# Designing a minibinder for an XRE family transcriptional regulator

How can a small helical protein cover greasy side chains while also accommodating the charges around them? This site on an XRE family transcriptional regulator from Oscillospiraceae poses that problem: leucines, valines and aromatic rings lie among glutamates, lysines and arginines.

Target sequence: MTEMYKRIKELCEENHMTVSQMCKELSITRSCLSELSKGRTERLSAENSTKIANRFGVSVQYLISGREEDFDTKLKYALFNGTLGVTDEMFDEVKQYAEMVMLREEAKRRKAGEK

Starting binder, 67 residues: QPLTEAEFVRRMARDGSPRSIFMARSGYRIGSRLARRIGRANGRRATPQQEFNAQRALFRYMRSLAQ

Backbone model:
């Protein structure tokens, strides 16, 4: 079983579907996923990889390598397949807010636990 | 159909730890707000899948900050 298949299976589970259901929805032949599952192939075609990546809001690079892309790129793929409609300033605002939320929670846990 | 916060948290915070639950709740709330804001800016409402993708991206970003 390949790492690419494991990542695809995880994405399916997060979305409450089976790999078979994903294949049906995306018009991907089941044999492509079967060969990937068995380790007979290391990756899918560019077309099928793109279909899966777009369906789940991840990059093709993530599917193939498991490497996390930077936040801005992930969010663009997640919302509009890279279509711009959002400024760099909006992405920076969201990143800073998420960082502040995490720092506040860490300080709260430290204070409550004194550990 | 859009997920509820509770359903999202169950899917993302699989280890059940308080830290994972907090990040999942935060990711859901921030991601939902962001998806709605971007939808308004683009003149089209985000789909449930796009909203989920934003929520998950925020959760994963916050998780990366915790490492």
């Amino acid at each position: 079983m390949t790492e690419m298949y494991k990542r695809i299976k995880e994405l399916c589970e997060e979305n409450h579907m089976t790999v078979s259901q994903m294949c049906k929805e995306l018009s991907i032949t089941r044999s492509c996923l079967s060969e990937l599952s068995k380790g007979r192939t290391e990756r899918l075609s560019a077309e099928n990889s793109t279909k899966i990546a777009n369906r789940f809001g991840v990059s093709v690079q993530y599917l193939i390598s498991g490497r996390e892309e930077d936040f801005d790129t992930k969010l663009k793929y997640a919302l509009f397949n890279g279509t711009l409609g959002v400024t760099d300033e909006m992405f920076d605002e969201v990143k800073q807010y998420a960082e502040m939320v995490m720092l506040r929670e860490e300080a709260k846990r430290r204070k409550a636990g004194e550990k | 159909q859009p997920l509820t916060e509770a359903e999202f948290v169950r899917r993302m915070a699989r280890d059940g730890s308080p830290r994972s639950i907090f990040m999942a709740r935060s990711g859901y709330r921030i991601g939902s707000r962001l998806a709605r804001r971007i939808g308004r800016a683009n003149g089209r409402r985000a789909t449930p899948q796009q909203e989920f993708n934003a929520q998950r991206a925020l959760f994963r970003y916050m998780r990366s900050l915790a490492q």

Every structure and binding outcome here is computed, and none has been measured. Each candidate is compared with the parent sequence, the best design up to that point. Changes are always in the binder, and residues of the target are marked as such.

## Alanine 35 to leucine, leucine 58 to tyrosine

Ala35 in helix 2 grazes target Leu79, while Leu58 in helix 3 nestles against target Phe71, Leu75 and Val94. What happens when both grow?

Prediction: The pair is expected to be damaging. No reliable bound arrangement emerges, so crowding is only a possible explanation.

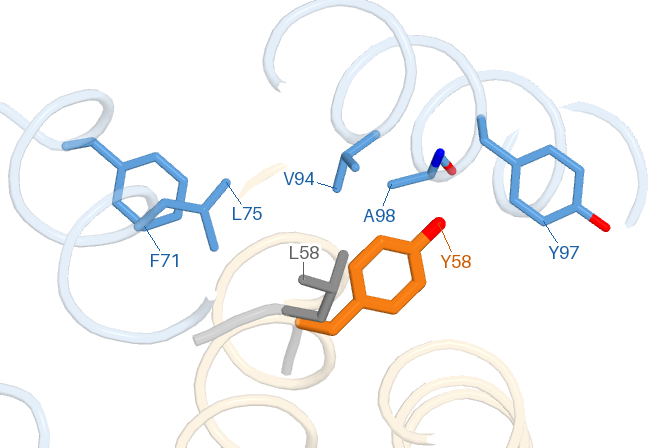
Leucine 58 to tyrosine, with the old side chain gray, the new one orange and target Phe71, Leu75 and Val94 blue. Each close-up shows one of several predicted models, with close polar atoms joined by dashes; the text counts only contacts that most of the models share.

## Alanine 54 to glycine, arginine 60 to histidine

In helix 3, Ala54 rests on target Leu79 and Arg60 forms a salt bridge with target Glu14. How do shorter residues fare?

Prediction: The modelled interaction gets stronger, and both changes are carried forward. Gly54 makes only faint contact, while His60 hydrogen-bonds to target Glu14. Histidine may suit a glutamate already paired with binder Arg56, though neither change is tested alone.

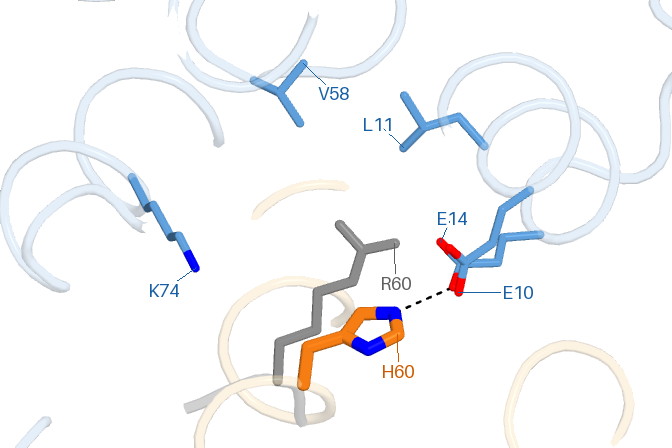
Arginine 60 to histidine, near target Glu10, Glu14 and Lys74.

## Arginine 56 to alanine, leucine 65 to tyrosine

Arg56 pairs with target Glu14, and Leu65, near the binder's end, touches target Glu99 and Met102. What follows from removing a charge and adding a ring?

Prediction: Binding is predicted to diminish sharply. The complex cannot be modelled with confidence, but alanine cannot form the salt bridge, a plausible cost.

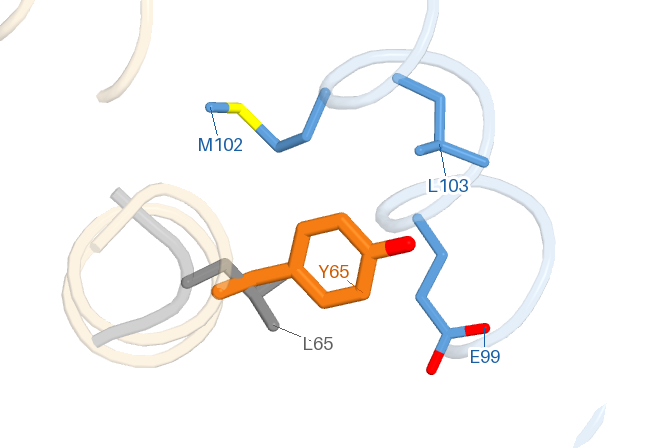
Leucine 65 to tyrosine, near target Glu99, Met102 and Leu103.

## Glutamine 50 to phenylalanine, asparagine 53 to methionine

Early in helix 3, Gln50 hydrogen-bonds to the backbone of target Leu79, and Asn53 lies against target Gly57 and Ala78. How do nonpolar replacements compare?

Prediction: They are predicted to be damaging. Met53 keeps those neighbours, but Phe50 only skims target Asn81 and Thr83. Losing the backbone hydrogen bond probably contributes.

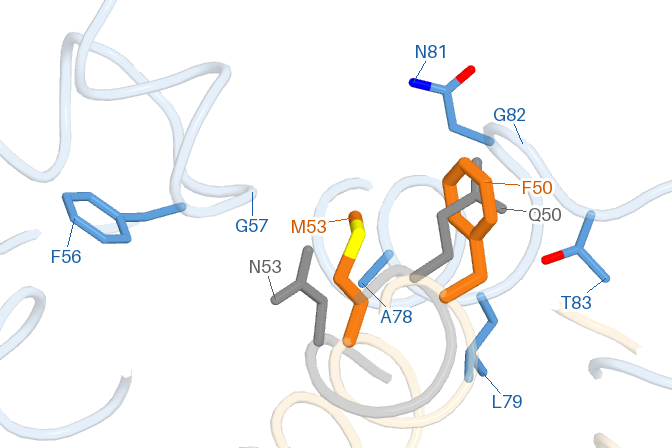
Glutamine 50 to phenylalanine and asparagine 53 to methionine, near target Gly57, Ala78 and Leu79.

## Phenylalanine 22 to arginine, histidine 60 to valine

Phe22 in helix 2 covers target Val101 and Glu105, and His60 hydrogen-bonds to target Glu14. What does replacing both rings do?

Prediction: The modelled interaction gets weaker. Arg22 forms a salt bridge with target Glu105 but leaves the valine and approaches target Lys108, another positive charge. Val60 loses the hydrogen bond. These costs apparently outweigh the new bridge.

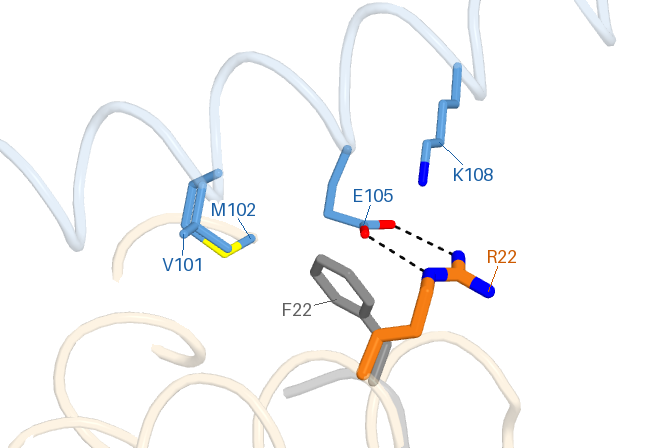
Phenylalanine 22 to arginine, near target Val101, Glu105 and Lys108.

## Glutamine 50 to tryptophan, asparagine 53 to arginine

Gln50 holds the backbone of target Leu79, with Asn53 beside target Gly57 and Ala78. What comes of larger side chains that can still donate hydrogen bonds?

Prediction: A large loss of binding is expected. No dependable placement of the binder is found, perhaps because such bulk fits poorly close to the target's backbone.

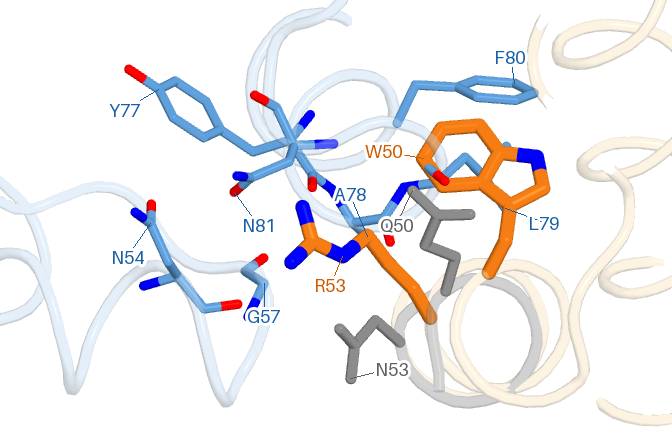
Glutamine 50 to tryptophan and asparagine 53 to arginine, overlaid on the parent's pose near target Gly57, Ala78 and Leu79.

## Alanine 41 to leucine, leucine 58 to phenylalanine

Ala41 in helix 2 brushes target Met90, and Leu58 meets target Phe71 and Val94. How does extra hydrophobic bulk play out?

Prediction: It is predicted to be severely damaging. Leu41 settles on target Met90 and Phe58 adds target Ala98, yet polar links to target Glu13 and Glu14 disappear. The added volume may shift the binder.

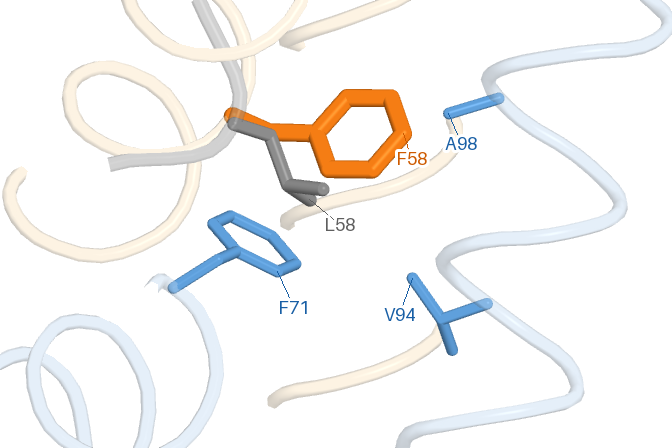
Leucine 58 to phenylalanine, near target Phe71, Val94 and Ala98.

## Arginine 14 to aspartate, asparagine 53 to methionine

Loop residue Arg14 engages both the charge and the backbone of target Glu13, while Asn53 touches target Gly57 and Ala78. What results from reversing the charge and replacing the amide?

Prediction: This is predicted to diminish binding. Met53 adds target Phe56, but Asp14 has no lasting partner, plausibly because the glutamate repels it.

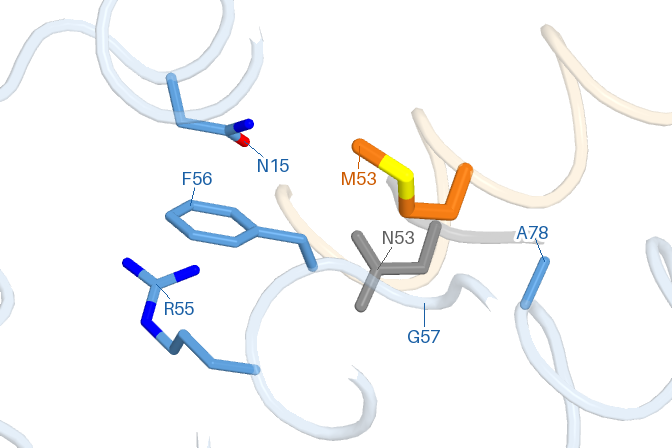
Asparagine 53 to methionine, near target Phe56, Gly57 and Ala78.

## Arginine 11 to lysine, arginine 37 to phenylalanine

Arg11 in helix 1 leans on target His16. Arg37 in helix 2 lies along target Met90 and pairs with target Glu93. What if both are exchanged?

Prediction: The modelled interaction weakens. Both newcomers keep the packing partners, but Phe37 gives up the salt bridge. Arginine probably suits position 37 by offering both a hydrocarbon stem and a charged tip.

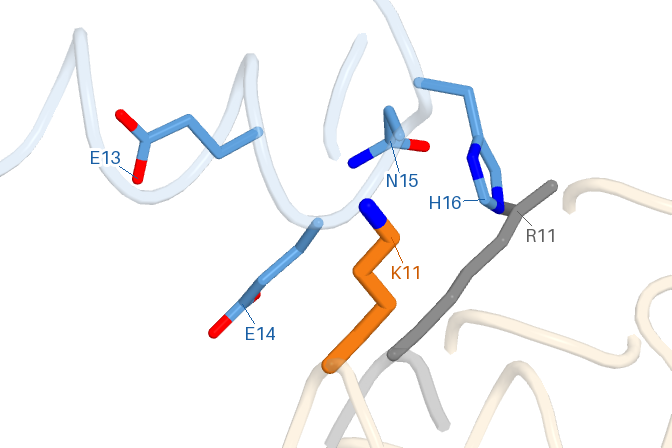
Arginine 11 to lysine, near target Glu14 and His16.

## Leucine 34 to tyrosine, histidine 60 to arginine

Leu34 in helix 2 sits among target Leu75, Leu79 and Val94, and His60 hydrogen-bonds to target Glu14. How does a phenol ring fare alongside the original arginine?

Prediction: The combination is expected to be damaging. Arg60 regains its salt bridge, while Tyr34 trades both leucines for target Met90. Poorer hydrophobic fit, the loss of histidine, or both may be responsible.

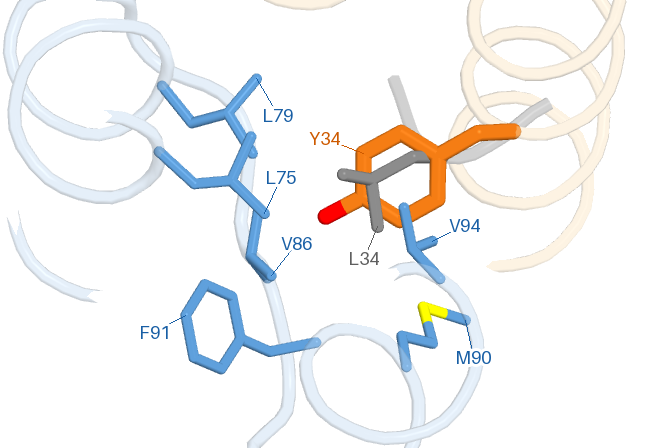
Leucine 34 to tyrosine, near target Leu75, Leu79, Met90 and Val94.

## Arginine 19 to leucine, alanine 46 to leucine

Arg19 in helix 2 pairs with target Glu106 and lies against target Arg109. Loop residue Ala46 has no consistent contact. What do leucines do here?

Prediction: They are predicted to boost binding, and both join the parent sequence. Leu19 still touches target Arg109, and Leu46 just reaches target Leu79. Relieving repulsion between the arginines may be worth more than the lost salt bridge.

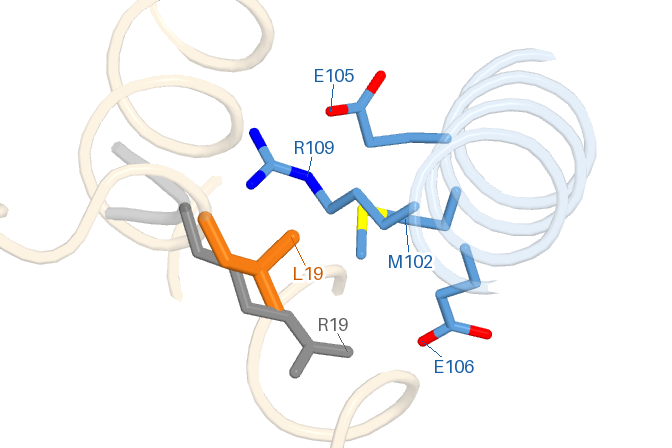
Arginine 19 to leucine, near target Glu106 and Arg109.

## Tyrosine 61 to leucine, methionine 62 to leucine

In helix 3, Tyr61 spans target Phe71, Lys95 and Glu99, hydrogen-bonding to the last, and Met62 meets target Met102. How do leucines compare?

Prediction: Computed binding diminishes. Both reach target Ala98, but Leu61 loses the lysine and glutamate. It probably cannot replace tyrosine's combination of broad ring and hydroxyl.

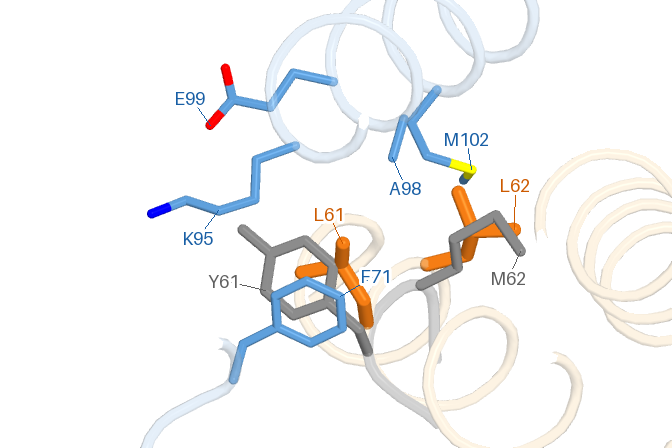
Tyrosine 61 to leucine and methionine 62 to leucine, near target Phe71, Ala98, Glu99 and Met102.

## Glutamine 49 to tyrosine, arginine 56 to asparagine

Gln49 in helix 3 hydrogen-bonds to target Asn15 and Arg55, and Arg56 pairs with target Glu14. What is the effect of different polar groups?

Prediction: The modelled interaction gets weaker. Tyr49 rests on target Arg55 without either hydrogen bond, and Asn56 only grazes target Phe56. Reach and charge seem to matter beyond polarity alone.

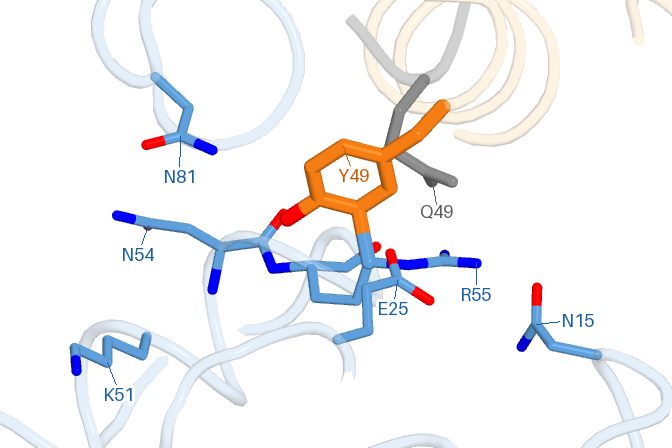
Glutamine 49 to tyrosine, near target Asn15 and Arg55.

## Glutamine 49 to methionine, asparagine 53 to aspartate

Gln49 links target Asn15 and Arg55, and in this parent sequence Asn53 hydrogen-bonds to the backbone of target Ala78. What happens without these amides?

Prediction: The changes are predicted to be damaging. Neither new residue holds a steady contact, likely because neither side chain normally donates hydrogen bonds.

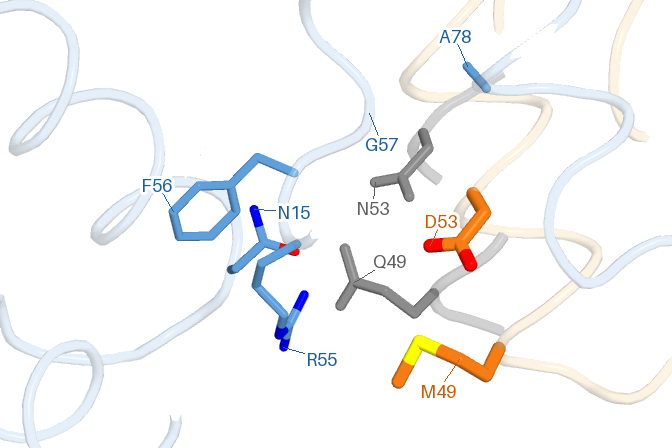
Glutamine 49 to methionine and asparagine 53 to aspartate, near target Asn15, Arg55 and Ala78.

## Glycine 54 to leucine, serine 64 to glutamate

Gly54 lightly brushes target Leu75, Ala78 and Leu79, while Ser64, late in helix 3, has no regular partner. What does lengthening both bring?

Prediction: The pair is predicted to be highly advantageous and is carried forward. Leu54 presses against both leucines, and Glu64 forms a salt bridge with target Lys74 despite nearby target Glu68. Both may contribute. Glycine's earlier success, shared with histidine, evidently did not mean that position 54 must be small.

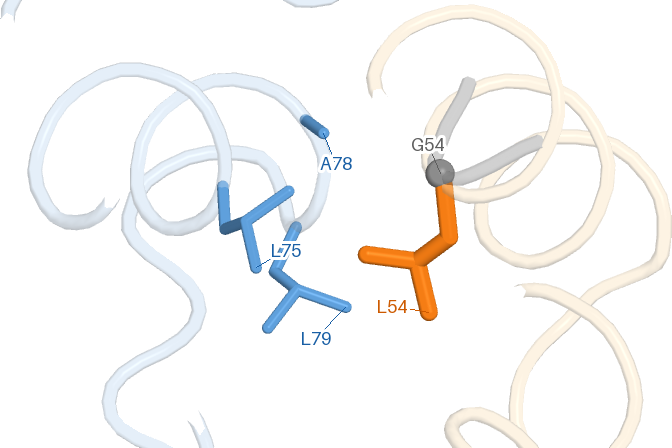
Glycine 54 to leucine, near target Leu75, Ala78 and Leu79.

## Leucine 58 to alanine, arginine 63 to leucine

Leu58 contacts target Phe71 and Val94, and Arg63, further along helix 3, pairs with target Glu10. How do smaller nonpolar residues fare?

Prediction: The modelled interaction gets much weaker. Ala58 scarcely reaches target Phe71, and Leu63 loses the salt bridge. Given the tyrosine and phenylalanine results, position 58 may need a medium-sized side chain, although every test included a second change.

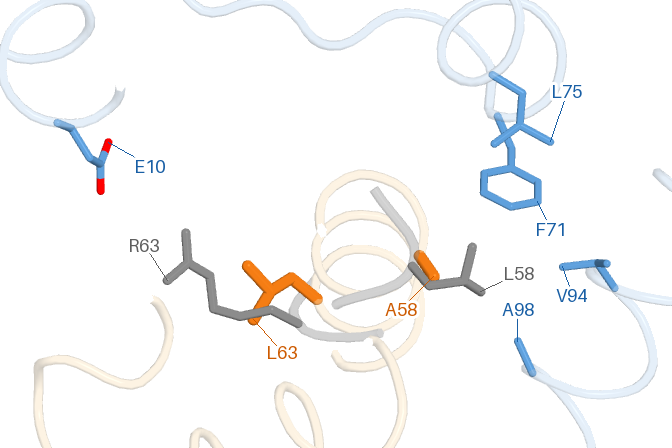
Leucine 58 to alanine and arginine 63 to leucine, near target Glu10, Phe71 and Val94.

## Leucine 19 to arginine, methionine 62 to leucine

Leu19 lies on target Arg109 and Met62 on target Met102. What if arginine returns while methionine gives way to a branched chain?

Prediction: Binding is predicted to diminish greatly. Arg19 recovers its bridge to target Glu106 but again sits by target Arg109, which loses its hydrogen bond to the backbone of binder Pro18. Leu62 adds target Ala98. Repulsion is a plausible cause, though Leu62 may share the blame.

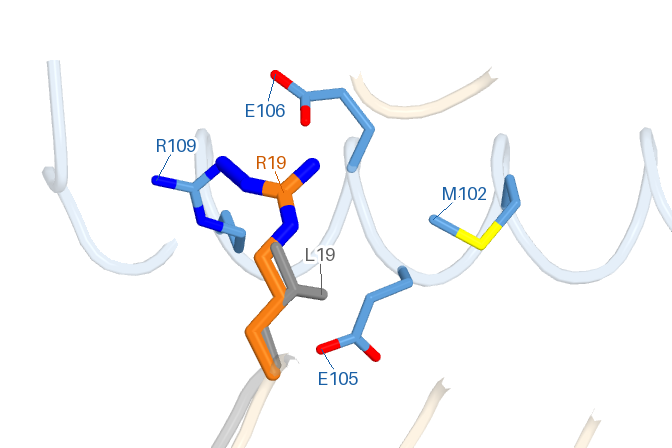
Leucine 19 to arginine, near target Met102, Glu106 and Arg109.

## Alanine 41 to phenylalanine, tyrosine 61 to asparagine

Ala41 now skims target Gly85, while Tyr61 engages target Phe71, Lys95 and Glu99. What follows from adding one ring and removing another?

Prediction: The exchange is expected to be very damaging. Phe41 covers target Gly85, Thr87 and Met90, but Asn61 retains only target Phe71. The new packing seemingly cannot offset tyrosine's lost contacts and the loosening around target Leu79.

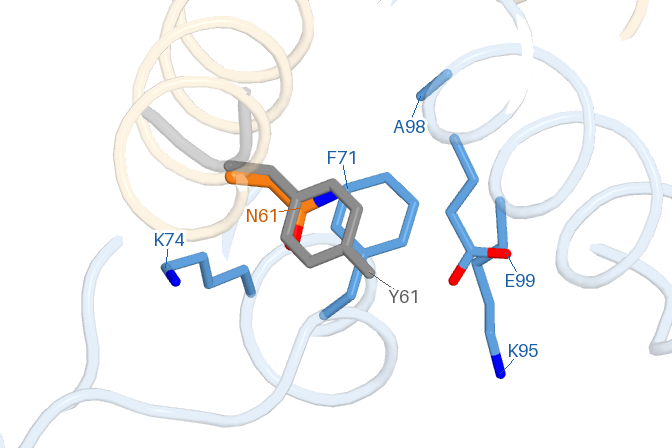
Tyrosine 61 to asparagine, near target Phe71, Lys95 and Glu99.

## Leucine 19 to arginine, glutamate 64 to serine

Leu19 touches target Arg109, and Glu64 pairs with target Lys74 beside target Glu68. What does restoring both starting residues do?

Prediction: The modelled interaction becomes far weaker. Arg19 again meets both target Glu106 and Arg109, while Ser64 loses contact. Since Leu54 remains, position 19, position 64 or both appear to matter in their own right.

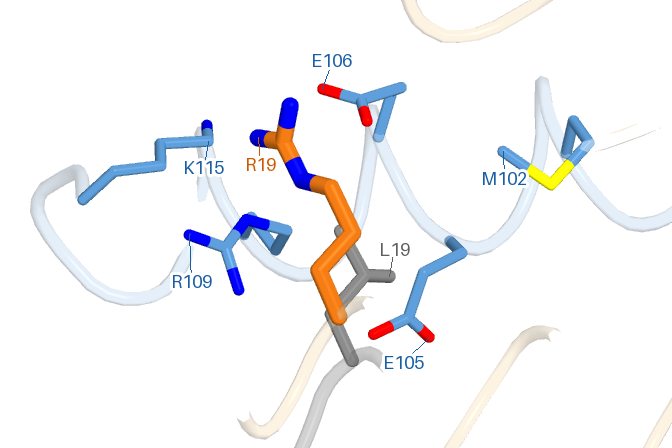
Leucine 19 to arginine, near target Glu106, Arg109 and Lys115.

## The resulting design

The best design overall is the candidate that introduces Leu54 and Glu64. It also carries Leu19, Leu46 and His60, has a confidently modelled interface, and is predicted to bind far better than the starting binder.

Final sequence: QPLTEAEFVRRMARDGSPLSIFMARSGYRIGSRLARRIGRANGRRLTPQQEFNLQRALFHYMRELAQ

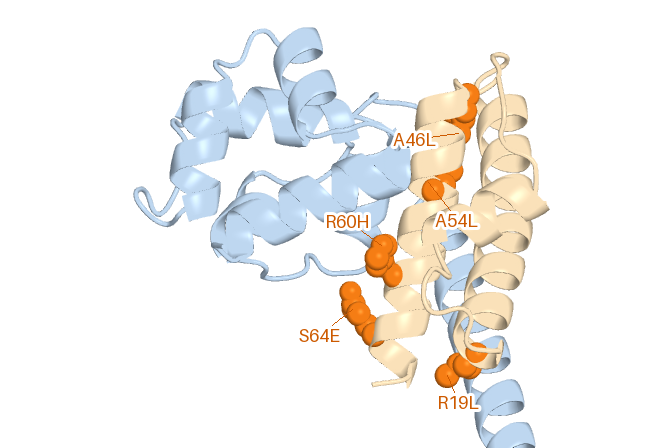
The whole final complex, with the target pale blue, the binder pale orange and side chains that differ from the start as orange spheres.

## What this target wants from a binder

Because changes come in pairs, preferences at single positions are inferences. The predictions favor a hydrophobic centre of leucines at binder positions 34, 54 and 58, covering target Phe71, Leu75, Leu79 and Val94. Beside it, Tyr61 supplies a ring and a hydrogen bond to target Glu99, and Phe22 covers target Val101.

Around that centre, they favor hydrogen-bonding amides at binder positions 49, 50 and 53, with Arg56 and His60 sharing target Glu14. Binder Arg14, Arg37, Arg63 and Glu64 complement target Glu13, Glu93, Glu10 and Lys74, respectively, while uncharged Leu19 suits target Arg109.

The predictions disfavor aromatic rings or alanine at position 58, smaller residues at 61, and replacing the amides or Arg56. They also argue against arginine at 19 or 22, where a salt bridge comes with a positive target neighbour.